# Fitting a nanobody to a helix of charge and grease

How does a binder cover a hydrophobic patch that is hemmed in by charges? Our target, a thioredoxin-like fold domain-containing protein from an unclassified Sulfurospirillum, presents a helical face where L125, M128 and L132 lie among acids (D121, E124, D127) and lysines (K120, K131), with D111 on a nearby strand. Burying the nonpolar side chains pays, but stripping water from the charges costs energy unless they find partners.

Target: MYVLKLFLRVAFVFFISSHTVFAQNYELKCVAEKALKEKKLLLISVVSENCYFCKKMDKDVFSNKRVIKKIHKQYERIAIIAGVESIPNFLHVEAYPTNFLIDPKTFNIIDEYVGYIGAKDFLELLDMVYKLEMSHKNVEND

Starting nanobody: QVQLQESGGGLVQAGGSLRLSCAASGSILITDLMGWYRQAPGKQREFVAISGNRLTKYAGSVKGRFTISRDNAKNTVYLQMNSLEPEDTAVYYCNVITDDNQYWGQGTQVTVSA

All structures and binding outcomes here are computed, not measured. Numbering is sequential along each chain, with no antibody scheme. Mutations are always in the binder, and each variant is built on and compared with the running best, initially the starting design.

## 1. N53E

Problem: Binder N53, in CDR2, makes a backbone hydrogen bond to target E124. Does N53E leave predicted binding unchanged?

Solution: No, predicted binding goes up, and this becomes the running best. E53 keeps the backbone bond. Binder I50 now meets target M128 and binder F47 meets target H136, while binder T31 loses its bond to target K131. The new acid has no clear partner, so the contacts leave the gain largely unexplained.

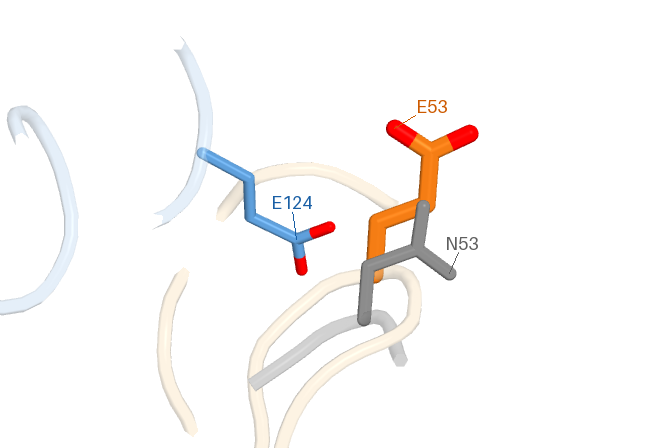
N53E beside target E124, with the old side chain gray, the new one orange and target residues blue. In every panel, a dashed line is a polar contact in that particular model; the text goes by what most predictions agree on, which may be fewer bonds.

## 2. L33V/G52E/K57R/Q102R

Problem: Binder L33 (CDR1) rests against target M128 and K131, and G52 (CDR2) grazes target E124 and M128. Binder K57 (CDR2) pairs with target D111 and covers M128 and L132, while Q102 (CDR3) hydrogen-bonds to target S135. Could L33V/G52E/K57R/Q102R give a tighter predicted hold?

Solution: No, a far looser one, with no reliable complex. Glutamate may be crowded where glycine sat and repelled by target E124, but no single mutation can be blamed.

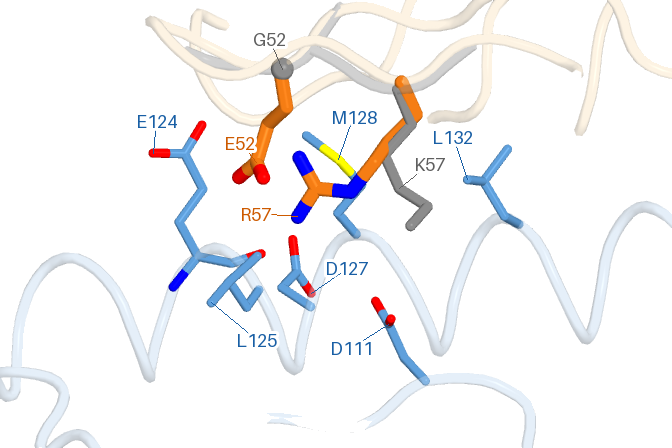
K57R and G52E, laid onto the earlier design's pose, near target D111, E124 and M128.

## 3. L55F

Problem: Binder L55, in CDR2, lies against target E124 and L125, with a backbone bond to E124. In which direction does L55F push predicted binding?

Solution: Nowhere; it stays about level. The ring keeps those contacts and also reaches target D121 and M128. There seems to be room for it, but wider contact brings no clear benefit, and L55 stays.

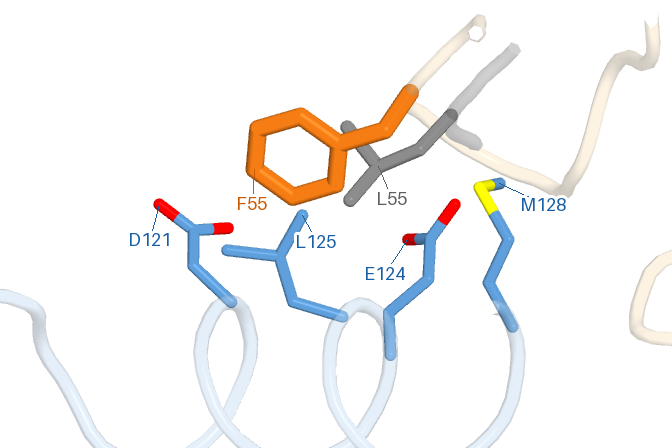
L55F with target D121, E124, L125 and M128.

## 4. I97Y/N101D

Problem: In CDR3, binder I97 leans on target K131, while N101 has no lasting contact. Should I97Y/N101D be considered a gain-of-binding variant in the model?

Solution: Yes, it is predicted to gain binding and becomes the running best. Y97 lies along target K131 and S135 and hydrogen-bonds to S135. Binder T98 gains a backbone bond to target K131, although the framework's contacts with target H136 disappear. D101 still has no partner, making tyrosine the likelier contributor, but this pair cannot establish that.

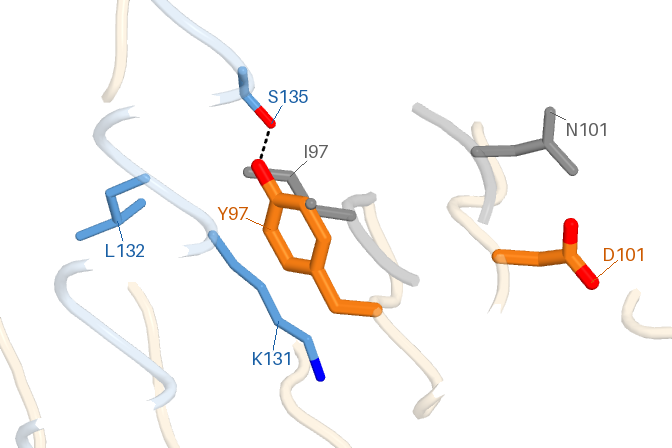
I97Y and N101D with target K131, L132 and S135.

## 5. L55Y/D100E

Problem: Binder L55 now touches target D121, E124 and L125, and D100, in CDR3, forms a salt bridge with target K73. Does L55Y/D100E leave predicted binding unchanged?

Solution: Yes, essentially unchanged, so neither is kept. Y55 adds a hydrogen bond to target D121 and binder E53 pairs with target K120, but E100 loses the bridge to K73. These changes may cancel, or each may matter little.

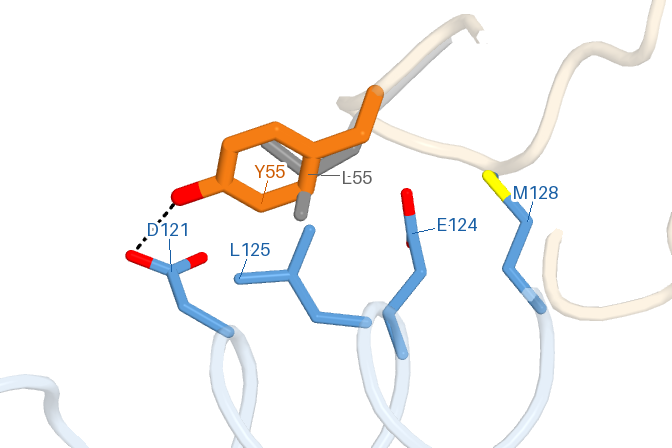
L55Y with target D121, E124, L125 and M128.

## 6. R54N/K57V

Problem: In CDR2, binder R54 pairs with target D121, lies against K120 and makes a backbone bond to E124. Binder K57 pairs with target D111 and covers M128. Could R54N/K57V tighten the predicted hold?

Solution: No, the predicted hold is far looser, and no dependable pose emerges. Both positive charges facing target acids are gone, a plausible cause, though their shares cannot be separated.

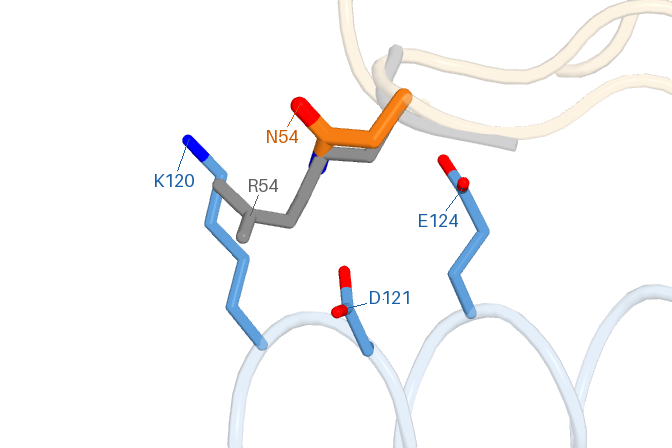
R54N with target K120, D121 and E124.

## 7. G52H/L55Y/K57Y/Y97W

Problem: Binder G52 skims target E124 and M128, and binder L55 contacts target D121, E124 and L125. Binder K57 pairs with target D111, and Y97 bonds to target S135. Which way does G52H/L55Y/K57Y/Y97W push predicted binding?

Solution: Sharply downward, with no trustworthy placement of the binder. Y55 was tolerated earlier, so suspicion falls on crowding at 52 or 97, or on the lost charge at 57.

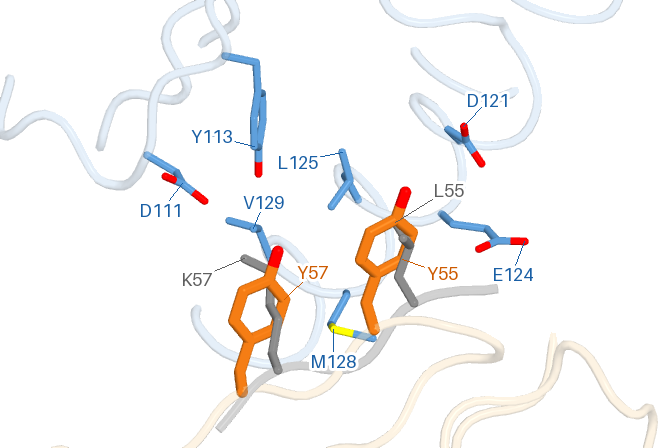
L55Y and K57Y with target residues including D111, D121, L125 and M128.

## 8. L33G

Problem: Binder L33 now sits against target D127 and M128. Should L33G count as a predicted gain of binding?

Solution: No, it is predicted to lose binding heavily, and the pose becomes uncertain. This lone mutation shows that the position matters. Glycine probably leaves target M128 less covered and may also loosen CDR1.

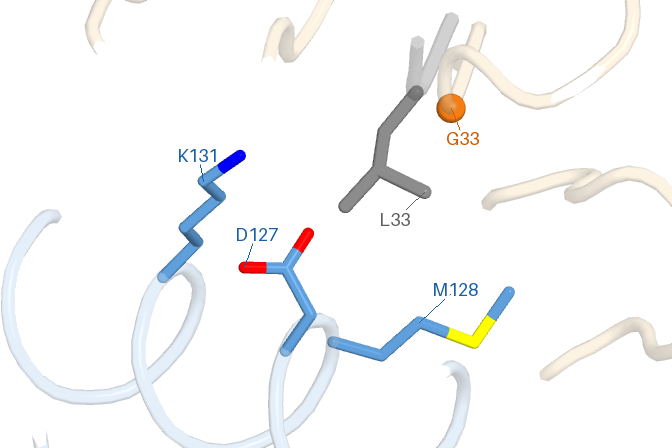
L33G with target D127, M128 and K131.

## 9. E53D

Problem: Binder E53 holds target E124 through a backbone hydrogen bond. Does E53D leave predicted binding unchanged?

Solution: Yes, about unchanged, and E53 stays. The shorter acid keeps the same bond, as one would expect of a backbone contact.

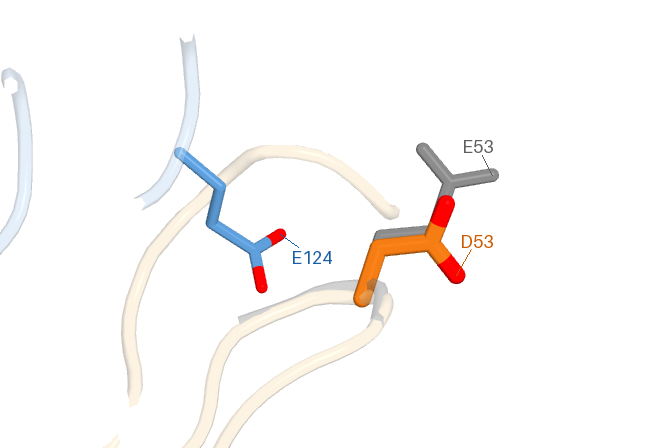
E53D beside target E124.

## 10. T31S/E53D/Y97I/D101N

Problem: Binder T31 (CDR1) and D101 have no regular partners. Binder E53 bonds to target E124, and Y97 engages target K131 and S135. Could T31S/E53D/Y97I/D101N give a tighter predicted hold?

Solution: No, a looser one. I97 touches the same target residues but cannot hydrogen-bond through its side chain, and binder T98 loses its bond to target K131. Binder Y37 regains target H136, apparently without compensating. Undoing the CDR3 pair is the likely cost.

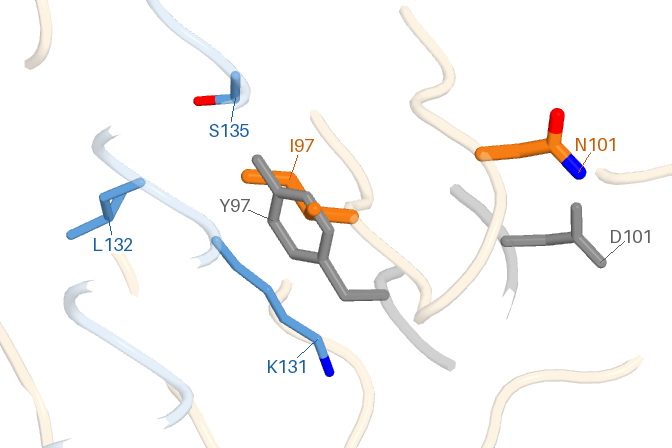
Y97I and D101N with target K131, L132 and S135.

## 11. E53D/Y97I

Problem: Binder E53 has its backbone bond to target E124, and Y97 lies along target K131 and bonds to S135. In which direction does E53D/Y97I push predicted binding?

Solution: Downward. The bonds from binder 97 and 98 to target S135 and K131 vanish again, this time with D101 in place. Since E53D alone is neutral, the loss points to Y97I. Tyrosine's ring and hydroxyl probably seat CDR3 better along the helix.

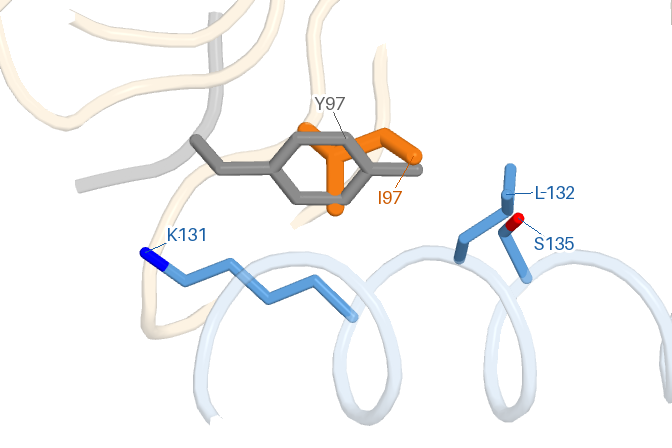
Y97I with target K131, L132 and S135.

## 12. S51T/L55G/Y97K/T98R

Problem: Binder S51, in CDR2, brushes target M128, and L55 covers target D121, E124 and L125. Binder Y97 and T98 both engage target K131. Is S51T/L55G/Y97K/T98R a gain-of-binding variant in the model?

Solution: No, predicted binding falls steeply, with no credible complex. Glycine removes nonpolar cover, and new positive charges arrive near target K131. Either could be responsible.

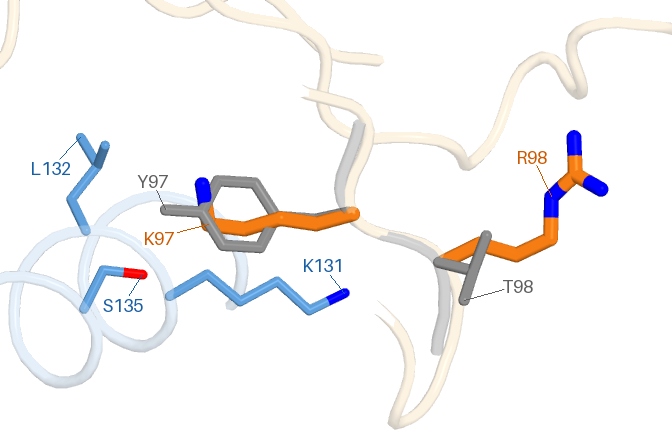
Y97K and T98R, laid onto the earlier design's pose, near target K131, L132 and S135.

## 13. L33Q/D100S

Problem: Binder L33 contacts target D127 and M128, and binder D100 pairs with target K73. Does L33Q/D100S leave predicted binding unchanged?

Solution: No, it goes far down. Q33 still touches target M128 and even hydrogen-bonds to D127, while S100 loses its partner. Variant 5 lost that bridge without net harm, which suggests, without proving, that a polar amide is a poor substitute for leucine here.

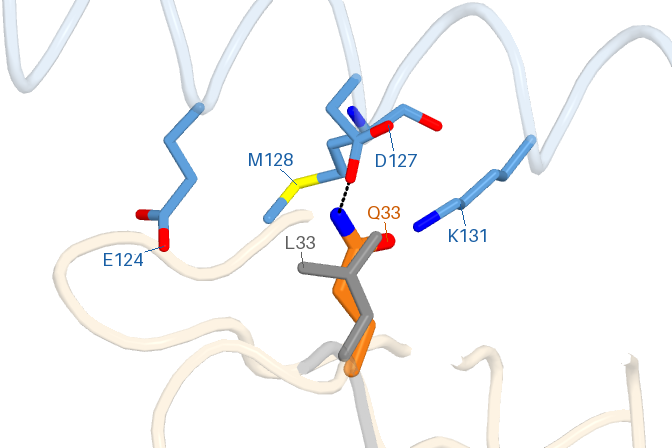
L33Q with target E124, D127, M128 and K131.

## 14. L33I

Problem: Binder L33 nestles against target D127 and M128. Could its isomer, through L33I, give a tighter predicted hold?

Solution: No, a looser hold. Isoleucine touches the same residues, so the contacts alone do not explain it. Branching closer to the backbone may fit less well, implying that shape matters alongside hydrophobicity.

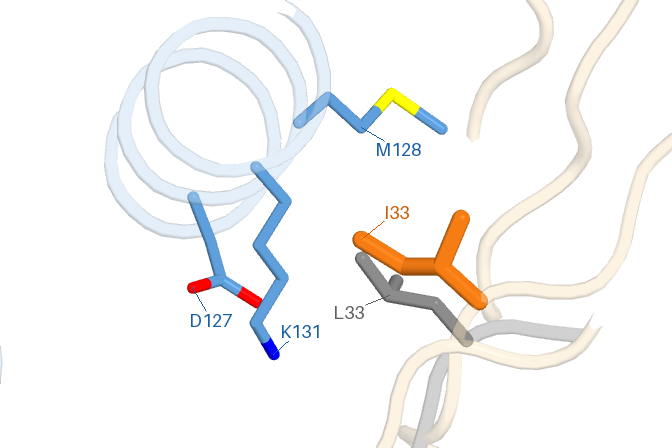
L33I with target D127, M128 and K131.

## 15. L33P/I50F/G52H/L55A

Problem: Binder L33, I50 (CDR2) and G52 all border target M128, with I50 also covering target L132. Binder L55 covers target L125. Which way does L33P/I50F/G52H/L55A push predicted binding?

Solution: Far downward, and the binder finds no convincing position. Adding bulk at 50 and 52 while trimming 33 and 55 probably spoils the fit around the hydrophobic patch, though individual effects are unknown.

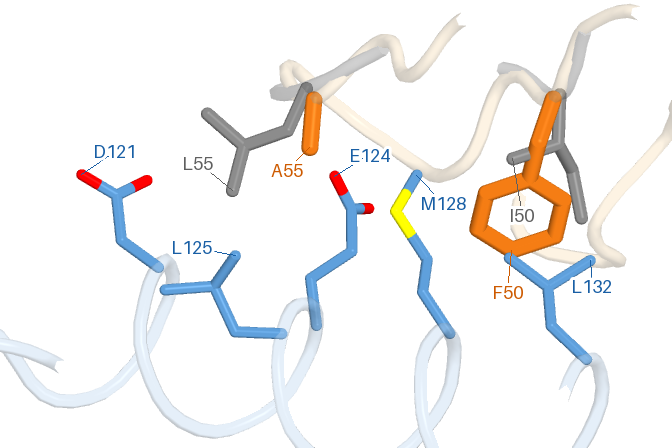
L55A and I50F, laid onto the earlier design's pose, near target L125, M128 and L132.

## 16. S51K/E53D/L55F/T56S

Problem: In CDR2, binder S51 and T56 only graze target M128. Binder E53 and L55 make backbone bonds to target E124, with L55 also against D121 and L125. Should S51K/E53D/L55F/T56S be considered a predicted gain-of-binding variant?

Solution: Yes, it gains predicted binding and becomes the running best. D53 forms a salt bridge with target K120, despite lying near E124, and binder R54 shifts from target K120 toward D121. F55 keeps leucine's contacts, while K51 and S56 remain peripheral. E53D and L55F were each neutral alone in earlier backgrounds, so the mutations may cooperate, or 51 and 56 may reshape the loop.

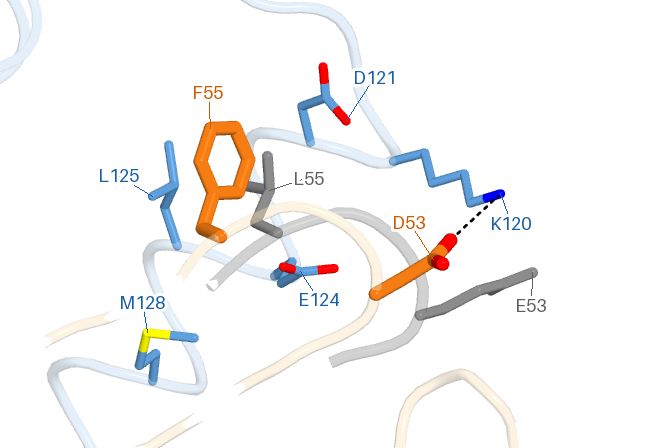
L55F and E53D with target K120, D121, E124, L125 and M128.

## 17. I50M/R54N/Y58R/Y97D

Problem: Binder I50 covers target M128 and L132, and R54 pairs with target D121. Binder Y58 (CDR2) has no persistent contact, and Y97 lies along target K131 and S135. Does I50M/R54N/Y58R/Y97D leave predicted binding unchanged?

Solution: No, it drops a long way. M50 keeps its contacts and R58 finds none. N54 offers target D121 only a hydrogen bond, and D97 keeps target K131 but loses S135. Binder D99 gains salt bridges to target K70 and K131, yet also nears D127. Losing the arginine and the ring plausibly outweighs those gains.

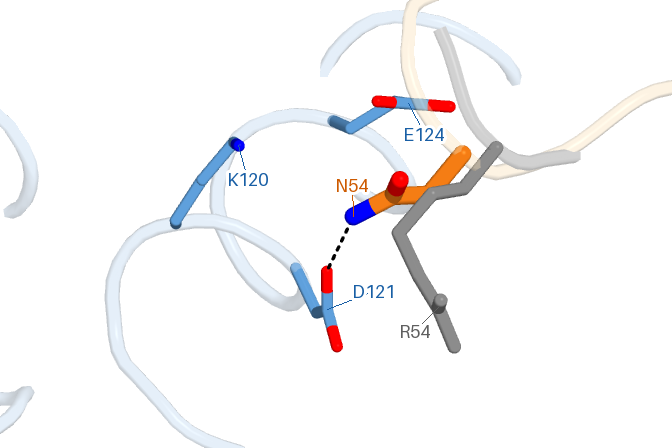
R54N with target K120, D121 and E124.

## What this target wants

The best design is variant 16, carrying S51K/N53D/L55F/T56S/I97Y/N101D relative to the start. Its predicted binding is far better, and its interface is modelled with confidence.

Final nanobody: QVQLQESGGGLVQAGGSLRLSCAASGSILITDLMGWYRQAPGKQREFVAIKGDRFSKYAGSVKGRFTISRDNAKNTVYLQMNSLEPEDTAVYYCNVYTDDDQYWGQGTQVTVSA

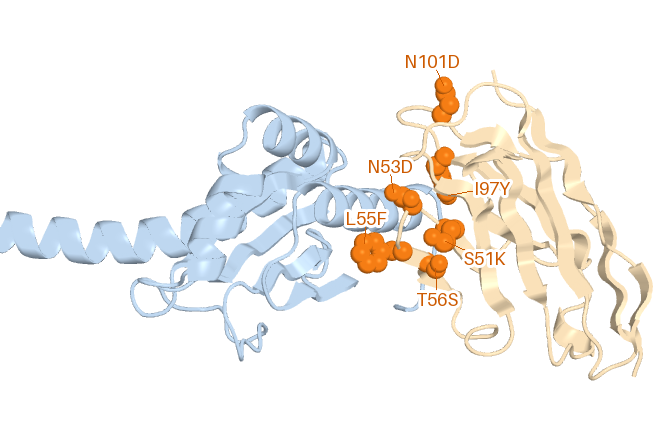
The final complex, with the target pale blue, the binder pale orange and side chains that differ from the start as orange spheres.

The predictions favor nonpolar cover over target M128 and L132, supplied by binder L33, F47 and I50. At 33 they prefer leucine, even over isoleucine. Binder 55 accepts leucine or an aromatic ring against target L125, and 97 favors tyrosine along target K131 and S135.

Around that core, they favor matched charges: an acid at binder 53 near target K120, R54 facing target D121 and K57 facing target D111. Backbone bonds tie binder 53 to 55 to target E124, and binder T98 to target K131.

They disfavor replacing L33 or Y97. Enlarging G52, shrinking residue 55 and replacing R54 or K57 also look risky, though these appear only in combinations. Above all, an added hydrogen bond or salt bridge does not guarantee better predicted binding.